# An antibody Fv against an XRE-family helix-turn-helix regulator

The surface this antibody covers is a patch of short helices and connecting loops on a *Nonomuraea* transcriptional regulator with an XRE-family HTH domain. It presents several arginines, two neighbouring aromatic rings and a stretch of exposed backbone.

Target: MTESLGRYLEAARVQAGHSLRHLARVTGLSFSSLYRILNDEVERPSAANLAALARALDLPVSEVFTRAGITGLADLDTLLRAEYGLSDQAIAEIHAIIDADRQKGEQP

Starting Fv: VH: QVQLVQSGAEVKKPGASVKVSCKAFGYTFTTSQIHWVRQAPGQGLEWVGWIDPNAGFARYAQKFQGRVTMTRDTSISTAYMELSRLRSDDTAVYYCARDSMGGYTPLDSWGQGTMVTVSS VL: DIQMTQSPSSVSASVGDRVTIACQASQYINDYLNWYQQRPGKAPQLLIYAASNLQSGVPSRFSGSGSGTDFTLTINSLQPEDFATYYCQQDYNASVTFGGGTKLEIK

In silico complex, binder last:
Amino acid sequence: MTESLGRYLEAARVQAGHSLRHLARVTGLSFSSLYRILNDEVERPSAANLAALARALDLPVSEVFTRAGITGLADLDTLLRAEYGLSDQAIAEIHAIIDADRQKGEQP
Amino acid sequence: QVQLVQSGAEVKKPGASVKVSCKAFGYTFTTSQIHWVRQAPGQGLEWVGWIDPNAGFARYAQKFQGRVTMTRDTSISTAYMELSRLRSDDTAVYYCARDSMGGYTPLDSWGQGTMVTVSS
Amino acid sequence: DIQMTQSPSSVSASVGDRVTIACQASQYINDYLNWYQQRPGKAPQLLIYAASNLQSGVPSRFSGSGSGTDFTLTINSLQPEDFATYYCQQDYNASVTFGGGTKLEIK
Repeated sequence: MTESLGRYLEAARVQAGHSLRHLARVTGLSFSSLYRILNDEVERPSAANLAALARALDLPVSEVFTRAGITGLADLDTLLRAEYGLSDQAIAEIHAIIDADRQKGEQP
Repeated sequence: QVQLVQSGAEVKKPGASVKVSCKAFGYTFTTSQIHWVRQAPGQGLEWVGWIDPNAGFARYAQKFQGRVTMTRDTSISTAYMELSRLRSDDTAVYYCARDSMGGYTPLDSWGQGTMVTVSS
Repeated sequence: DIQMTQSPSSVSASVGDRVTIACQASQYINDYLNWYQQRPGKAPQLLIYAASNLQSGVPSRFSGSGSGTDFTLTINSLQPEDFATYYCQQDYNASVTFGGGTKLEIK
């Protein structure tokens, strides 16, 4: 089952009983940015905006990111911070583990 | 204080276009939406649309889709509404109103209104 | 899409009376309902936002109530300046809609 990002977020908004005005206010998004995200008019919504929406709508950040197609490493830090509450130091250690593992794979 | 000052009355013939301006004072223009609402003589309020002045992004009521364009010039804190292919039933007072989207109070400041009369 | 129905369309009352005005939404709008007053020849002015919150400077004789689909504006002890037309308006969705208005006239 693969609802679009906009439809998924819109259904959650209606279920939560939030107006578009209220949702814009609590997320800090401009009203037009929010409107466009919910109508699938934004090709690549920012990970920060999506994390704010997920929290405001009480949705799993990982589920929102998956529907947005957000899989890049730069977006990973946002997910780890938003979903699991990781510190900057913990995130840096995860990056170090990733880098070290990649070097092992390159050794003859 | 917040104030919205609109351009003066217009008399137009059917088929023409009209462009009404709304200059904002007393707040940061790009932090709020501007709505346009009209009122035909003796009738109620009718929403035309809104513009987000920061992005220049606008949405219109279905009835006006294709005939209305909302724009702004942020350097002079001014919003515009242009209505084309005018008909006699477009005769109305056109108001601009501020929606302070970051606060709780919608349409909390209104312009004085611009009478647009369409007659042959 | 959300239609707003006001009743009555007009009401006659005397200074000192208590008046209630009803507004009904065609679908659930939580408490995203606002009330405006328009005096003859003037622009509308915000009275009440989010169903029950008085705008700054609005006299306490005005009150609003309701949620979901059914809303009421109440004016206690009418004053001469209260004879005007009153509009409800929803902002639950991106499209704004107004009620048809209720004209309050002196008896």

Every structure and binding outcome described here is a computer prediction, not a measurement. Binder residues are marked VH or VL, and unmarked residues are the target's. Numbering is sequential along each chain. Each variant is built on, and compared with, the best design so far, called the incumbent.

## The VL loops and the surroundings of Arg21

VL Asn93Glu replaces an amide that hydrogen-bonds to Arg13. Against the incumbent, the variant is predicted to lose on affinity. No reliable bound structure emerges. Although glutamate complements arginine in charge, the site may prefer a shorter polar side chain.

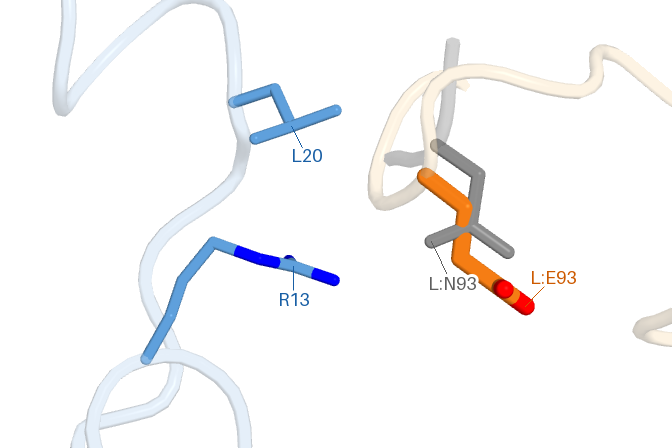
VL Asn93Glu near Arg13 and Leu20, with the old side chain gray, the new one orange and target residues blue. Each close-up shows one of several predicted models, with close polar atoms joined by dashes; the text follows the consensus of the predictions, so the two can differ.

VH Ala55His, VL Asn30Ser and VL Asp91Tyr change residues that respectively graze Ser32, hydrogen-bond to the Gly17 backbone and form a salt bridge with Arg21. Swapping in all three is expected to leave a far weaker binder. Its placement is uncertain, and the lost salt bridge is only one possible cause.

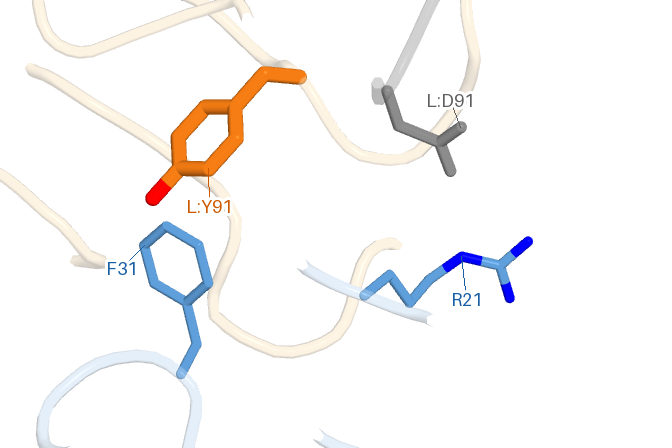
VL Asp91Tyr with Arg21 and Phe31.

VH Asp99Thr removes the other salt bridge to Arg21. Predicted target engagement is comparable to the incumbent's. Threonine rests against the arginine instead, suggesting that this charge is dispensable while VL Asp91 remains. Ties, like losses, are not carried forward.

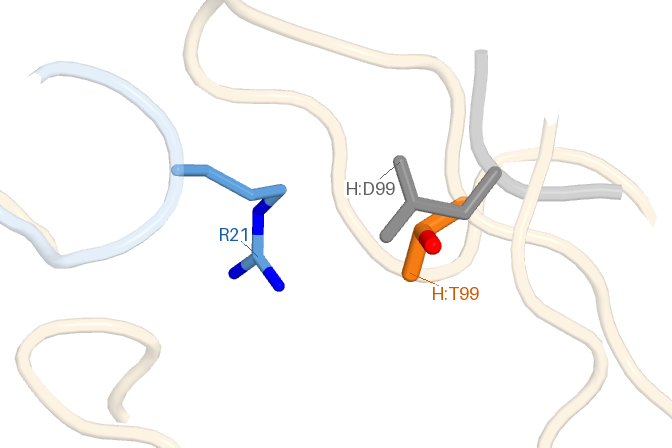
VH Asp99Thr beside Arg21.

VL Tyr32Ile replaces a ring lying across His18, Ser19 and His22. The mutation undermines the modelled interaction. The new contacts cannot be assigned, but a branched side chain probably covers this surface less well than a flat ring.

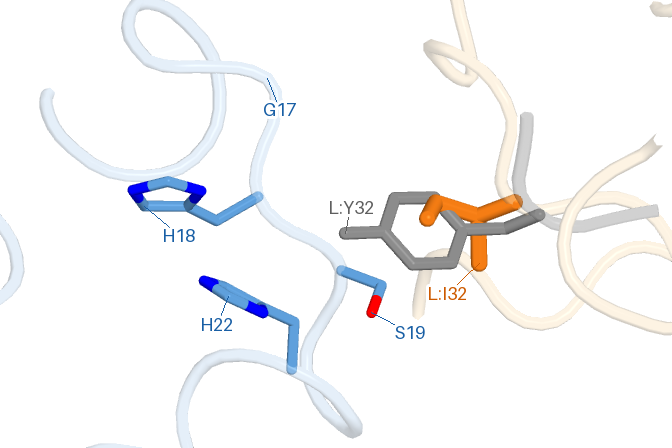
VL Tyr32Ile with Gly17, His18, Ser19 and His22.

VL Tyr32Glu changes that ring again, alongside VH Asp99Pro at the Arg21 salt bridge and VH Met101Tyr, where methionine touches Arg21 and Phe31. Together they make a much looser binder in the prediction. No convincing complex forms. Lost ring packing, a constrained CDR-H3 and crowding could each contribute.

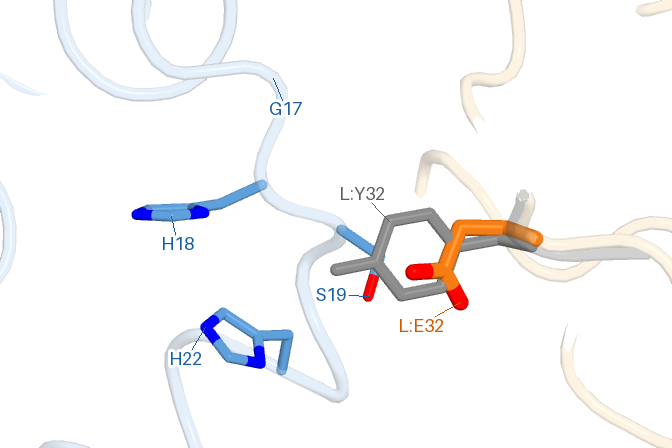
VL Tyr32Glu laid onto the earlier design's pose, near Gly17, His18, Ser19 and His22.

VL Asn93Ile puts a hydrocarbon in place of the amide bonded to Arg13. The variant loses heavily on predicted affinity, and its binding geometry is unresolved. Taken with the glutamate result, this suggests that both side-chain size and hydrogen bonding matter here.

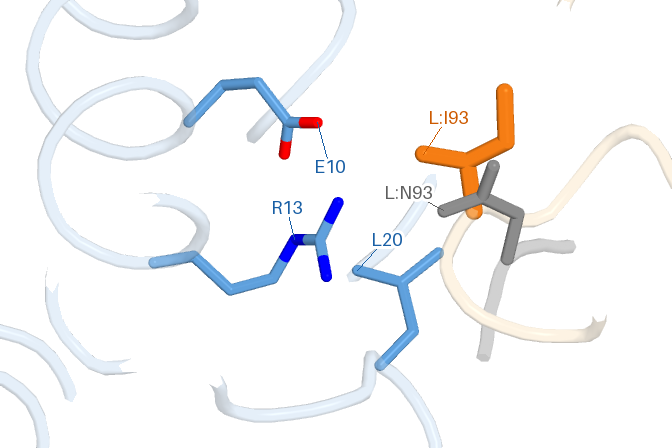
VL Asn93Ile with Glu10, Arg13 and Leu20.

VL Tyr92Phe removes the hydroxyl from a residue that covers Gly17, His18 and Ser19 and pairs backbone to backbone with Leu20. Swapping in phenylalanine is expected to give a stronger binder, which becomes the incumbent. The old contacts persist, joined by packing against Val14 and a backbone hydrogen bond to Arg13. A nonpolar ring tip plausibly suits the valine better.

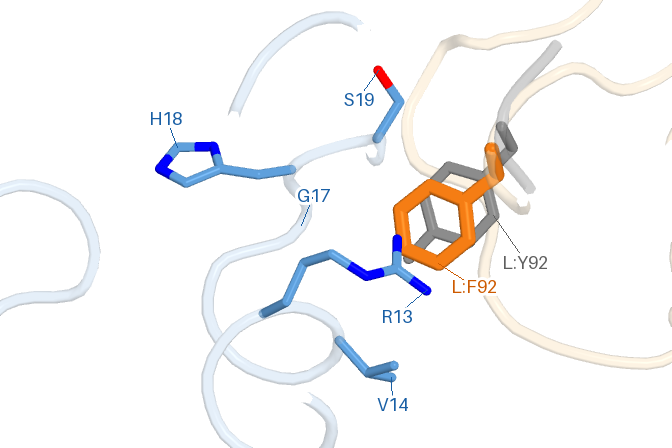
VL Tyr92Phe with Arg13, Val14, Gly17, His18 and Ser19.

VH Ser100Tyr enlarges a residue that only brushes Arg21. Computed engagement improves, and the mutation is kept. Tyrosine makes equally little contact, so the contacts do not explain the gain.

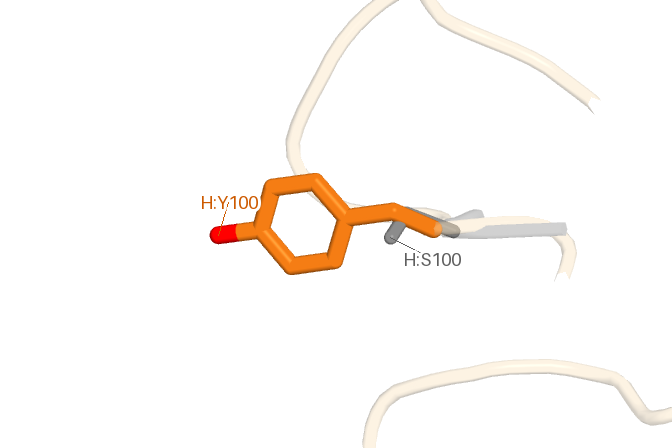
VH Ser100Tyr, with no target residue near enough to draw.

## CDR-H2 and the VL aromatic rings

VH Arg59Gln shortens a side chain that lies against Tyr35 and hydrogen-bonds to it. The predicted strength of the interaction is essentially undisturbed. Glutamine keeps the packing without the bond, while VH Trp50 gains contact with Ser32, so the bond appears replaceable.

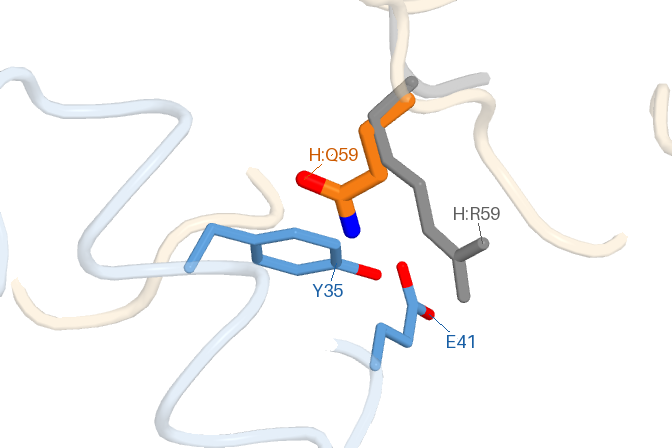
VH Arg59Gln with Tyr35 and Glu41.

VH Asp52Leu replaces a carboxylate that touches and hydrogen-bonds to Ser32. The binder is predicted to become far looser, with no dependable bound arrangement. Leucine is similarly branched but its side chain accepts no hydrogen bond, probably leaving the serine hydroxyl unsatisfied.

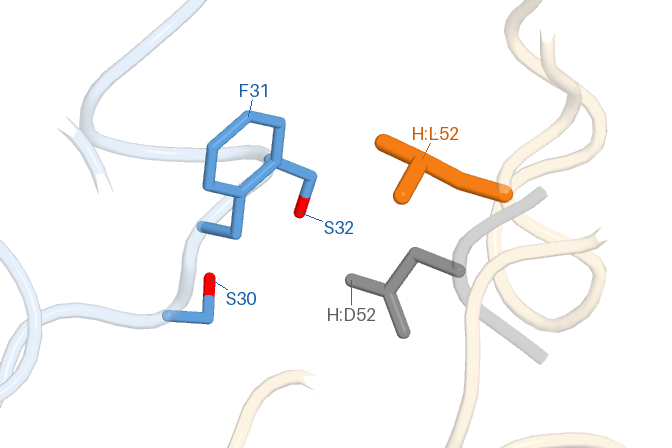
VH Asp52Leu with Ser30, Phe31 and Ser32.

VL Phe92Tyr returns the hydroxyl to the ring covering Val14 and the Gly17 to Ser19 loop. Against the incumbent, predicted affinity falls sharply. Tyrosine hydrogen-bonds to the Val14 backbone but no longer packs against that residue. The added bond apparently fails to repay the lost nonpolar contact and the cost of stripping water from the hydroxyl.

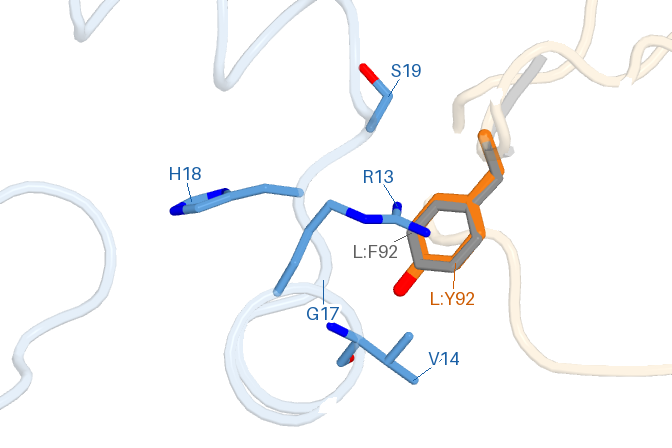
VL Phe92Tyr with Arg13, Val14, Gly17, His18 and Ser19.

Another variant combines VL Phe92Tyr with VH Asp52Asn, at the bond to Ser32, and VL Tyr32Glu, at the ring over His18 and Ser19. Swapping in this set is expected to weaken binding greatly. No trustworthy structure results. Because VL Phe92Tyr is costly alone, the outcome says little about asparagine at VH 52.

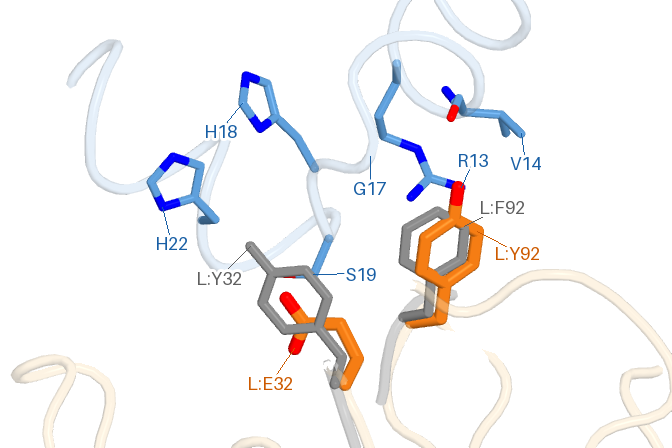
VL Phe92Tyr and VL Tyr32Glu laid onto the earlier design's pose, near Arg13, Val14, Gly17, His18, Ser19 and His22.

## CDR-H3 and the helix from Phe31 to Arg36

VH Pro106Trp introduces a large ring where proline scarcely reaches Arg21. Modelled engagement is comparable to the incumbent's. Tryptophan does lie against the arginine, but the extra contact brings no evident benefit.

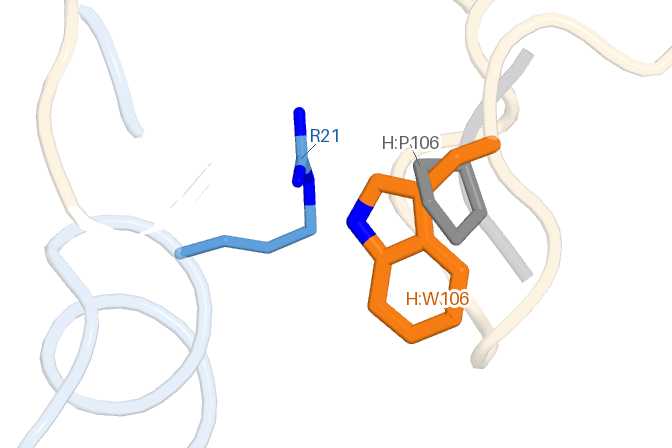
VH Pro106Trp beside Arg21.

VH Gln33Met, VH Ala55Asp and VH Tyr104Pro come together. The glutamine contacts Phe31 and the alanine grazes Ser32. The tyrosine, bonded to Arg25 in the starting design, has no steady partner in the incumbent. With these mutations the predicted interaction is reinforced, and all three are carried forward.

VH Met33 keeps the Phe31 contact, VH Asp55 hydrogen-bonds to Ser32 and forms a salt bridge with Arg36, and the VH Pro104 backbone bonds to Arg21. That arginine also gains a backbone bond from VH Tyr100 and packing from VH Met101, while VH Trp50 meets Ser32. A less polar neighbour for Phe31, a new charge pair and a better-shaped CDR-H3 are all plausible causes, but none is isolated.

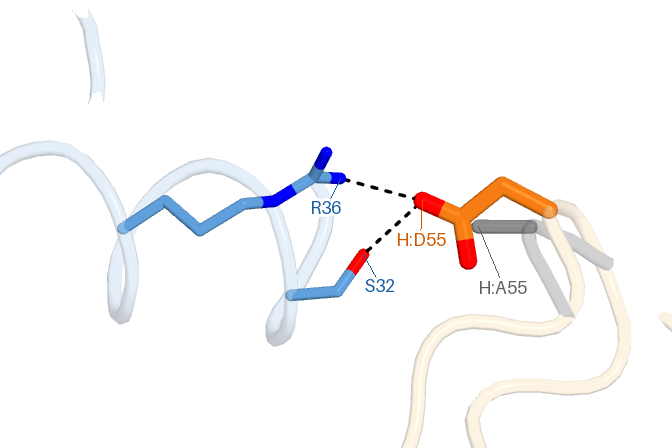
VH Ala55Asp with Ser32 and Arg36.

VH Pro53Ala alters a CDR-H2 residue with no lasting target contact. The binder is predicted to be neither tighter nor looser. Alanine also stays clear of the target, and a backbone bond from VH Thr105 to Arg21 disappears without apparent cost.

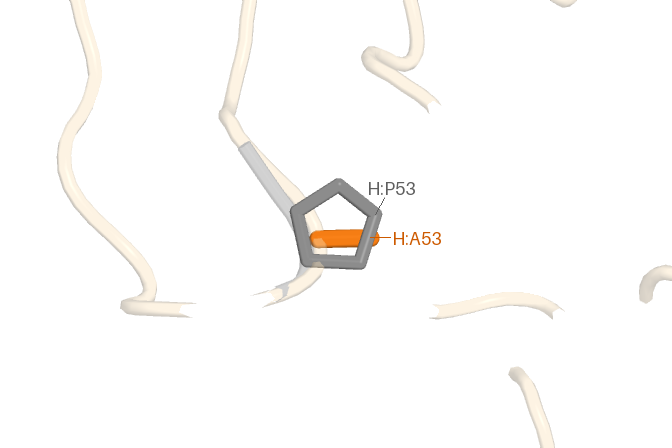
VH Pro53Ala, with no target residue near enough to draw.

VH Gly103Lys adds a side chain where the backbone hydrogen-bonds to Arg21. The variant ties on computed affinity. The bond survives, presumably because it needs no particular side chain.

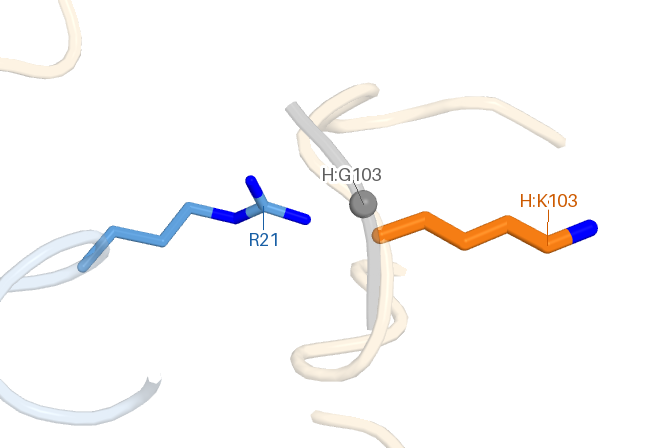
VH Gly103Lys beside Arg21.

VH Phe57Leu replaces a ring spanning Ser32, Tyr35 and Arg36. Swapping in leucine is expected to leave an equally good binder. It loses Tyr35, and VH Trp50 loses Ser32, but leucine's remaining cover of Ser32 and Arg36 seems sufficient.

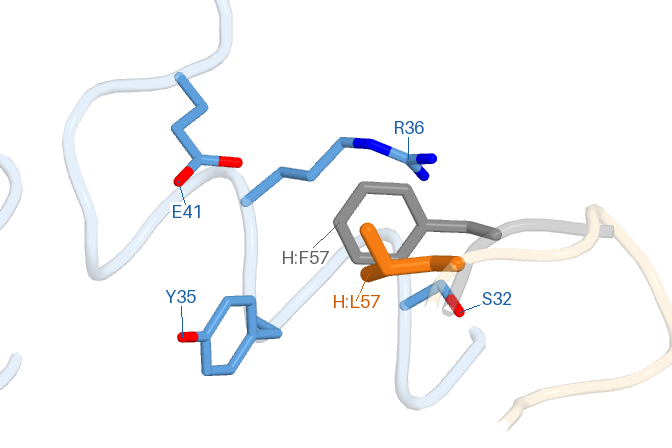
VH Phe57Leu with Ser32, Tyr35, Arg36 and Glu41.

VH Asp52Glu lengthens the acid bonded to Ser32. Predicted engagement stays about level. Glutamate bonds to both the side chain and backbone of the serine. Set beside the leucine result, this suggests that accepting a hydrogen bond matters more here than exact length.

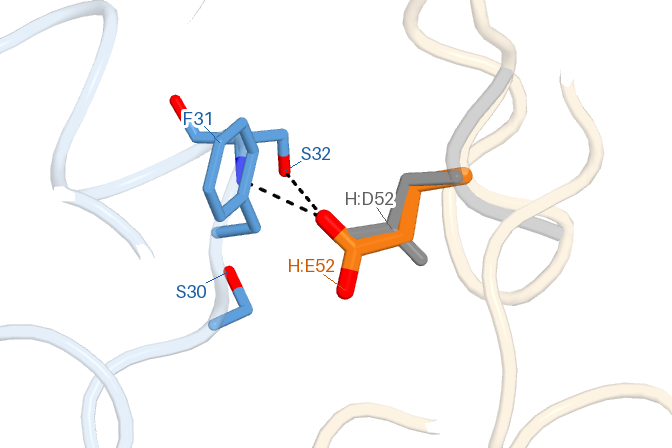
VH Asp52Glu with Ser30, Phe31 and Ser32.

## The whole interface

The best design of the series carries VL Tyr92Phe with VH Gln33Met, VH Ala55Asp, VH Ser100Tyr and VH Tyr104Pro. It is predicted to bind far better than the start, and its interface is modelled with moderate confidence.

Final Fv: VH: QVQLVQSGAEVKKPGASVKVSCKAFGYTFTTSMIHWVRQAPGQGLEWVGWIDPNDGFARYAQKFQGRVTMTRDTSISTAYMELSRLRSDDTAVYYCARDYMGGPTPLDSWGQGTMVTVSS VL: DIQMTQSPSSVSASVGDRVTIACQASQYINDYLNWYQQRPGKAPQLLIYAASNLQSGVPSRFSGSGSGTDFTLTINSLQPEDFATYYCQQDFNASVTFGGGTKLEIK

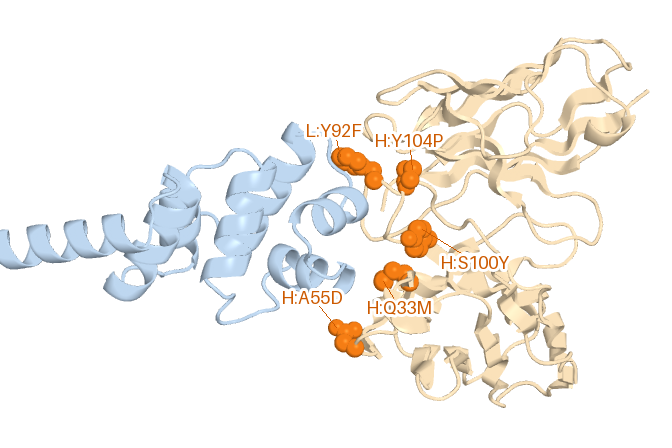
The final complex, with the target pale blue, the binder pale orange and side chains that differ from the start as orange spheres.

Along the target's Arg13 to Leu20 stretch, the predictions favor phenylalanine at VL 92, tyrosine at VL 32 and a short amide at VL 93. Around Arg21, the favored design retains the acid at VL 91 and offers several CDR-H3 backbone carbonyls, with tyrosine preferred at VH 100 for unclear reasons. Ser32 appears to want a hydrogen-bond acceptor at VH 52, where either acid serves. VH Met33 against Phe31, VH Asp55 against Arg36 and VH Pro104 beside Arg21 are favored as a set.

VH 53, 57, 59, 99, 103 and 106 each tolerate the single mutation tried. The predictions argue against a hydroxyl on the VL 92 ring, isoleucine at VL 32, a longer acid at VL 93, and hydrocarbon side chains where VL 93 and VH 52 meet polar groups on the target.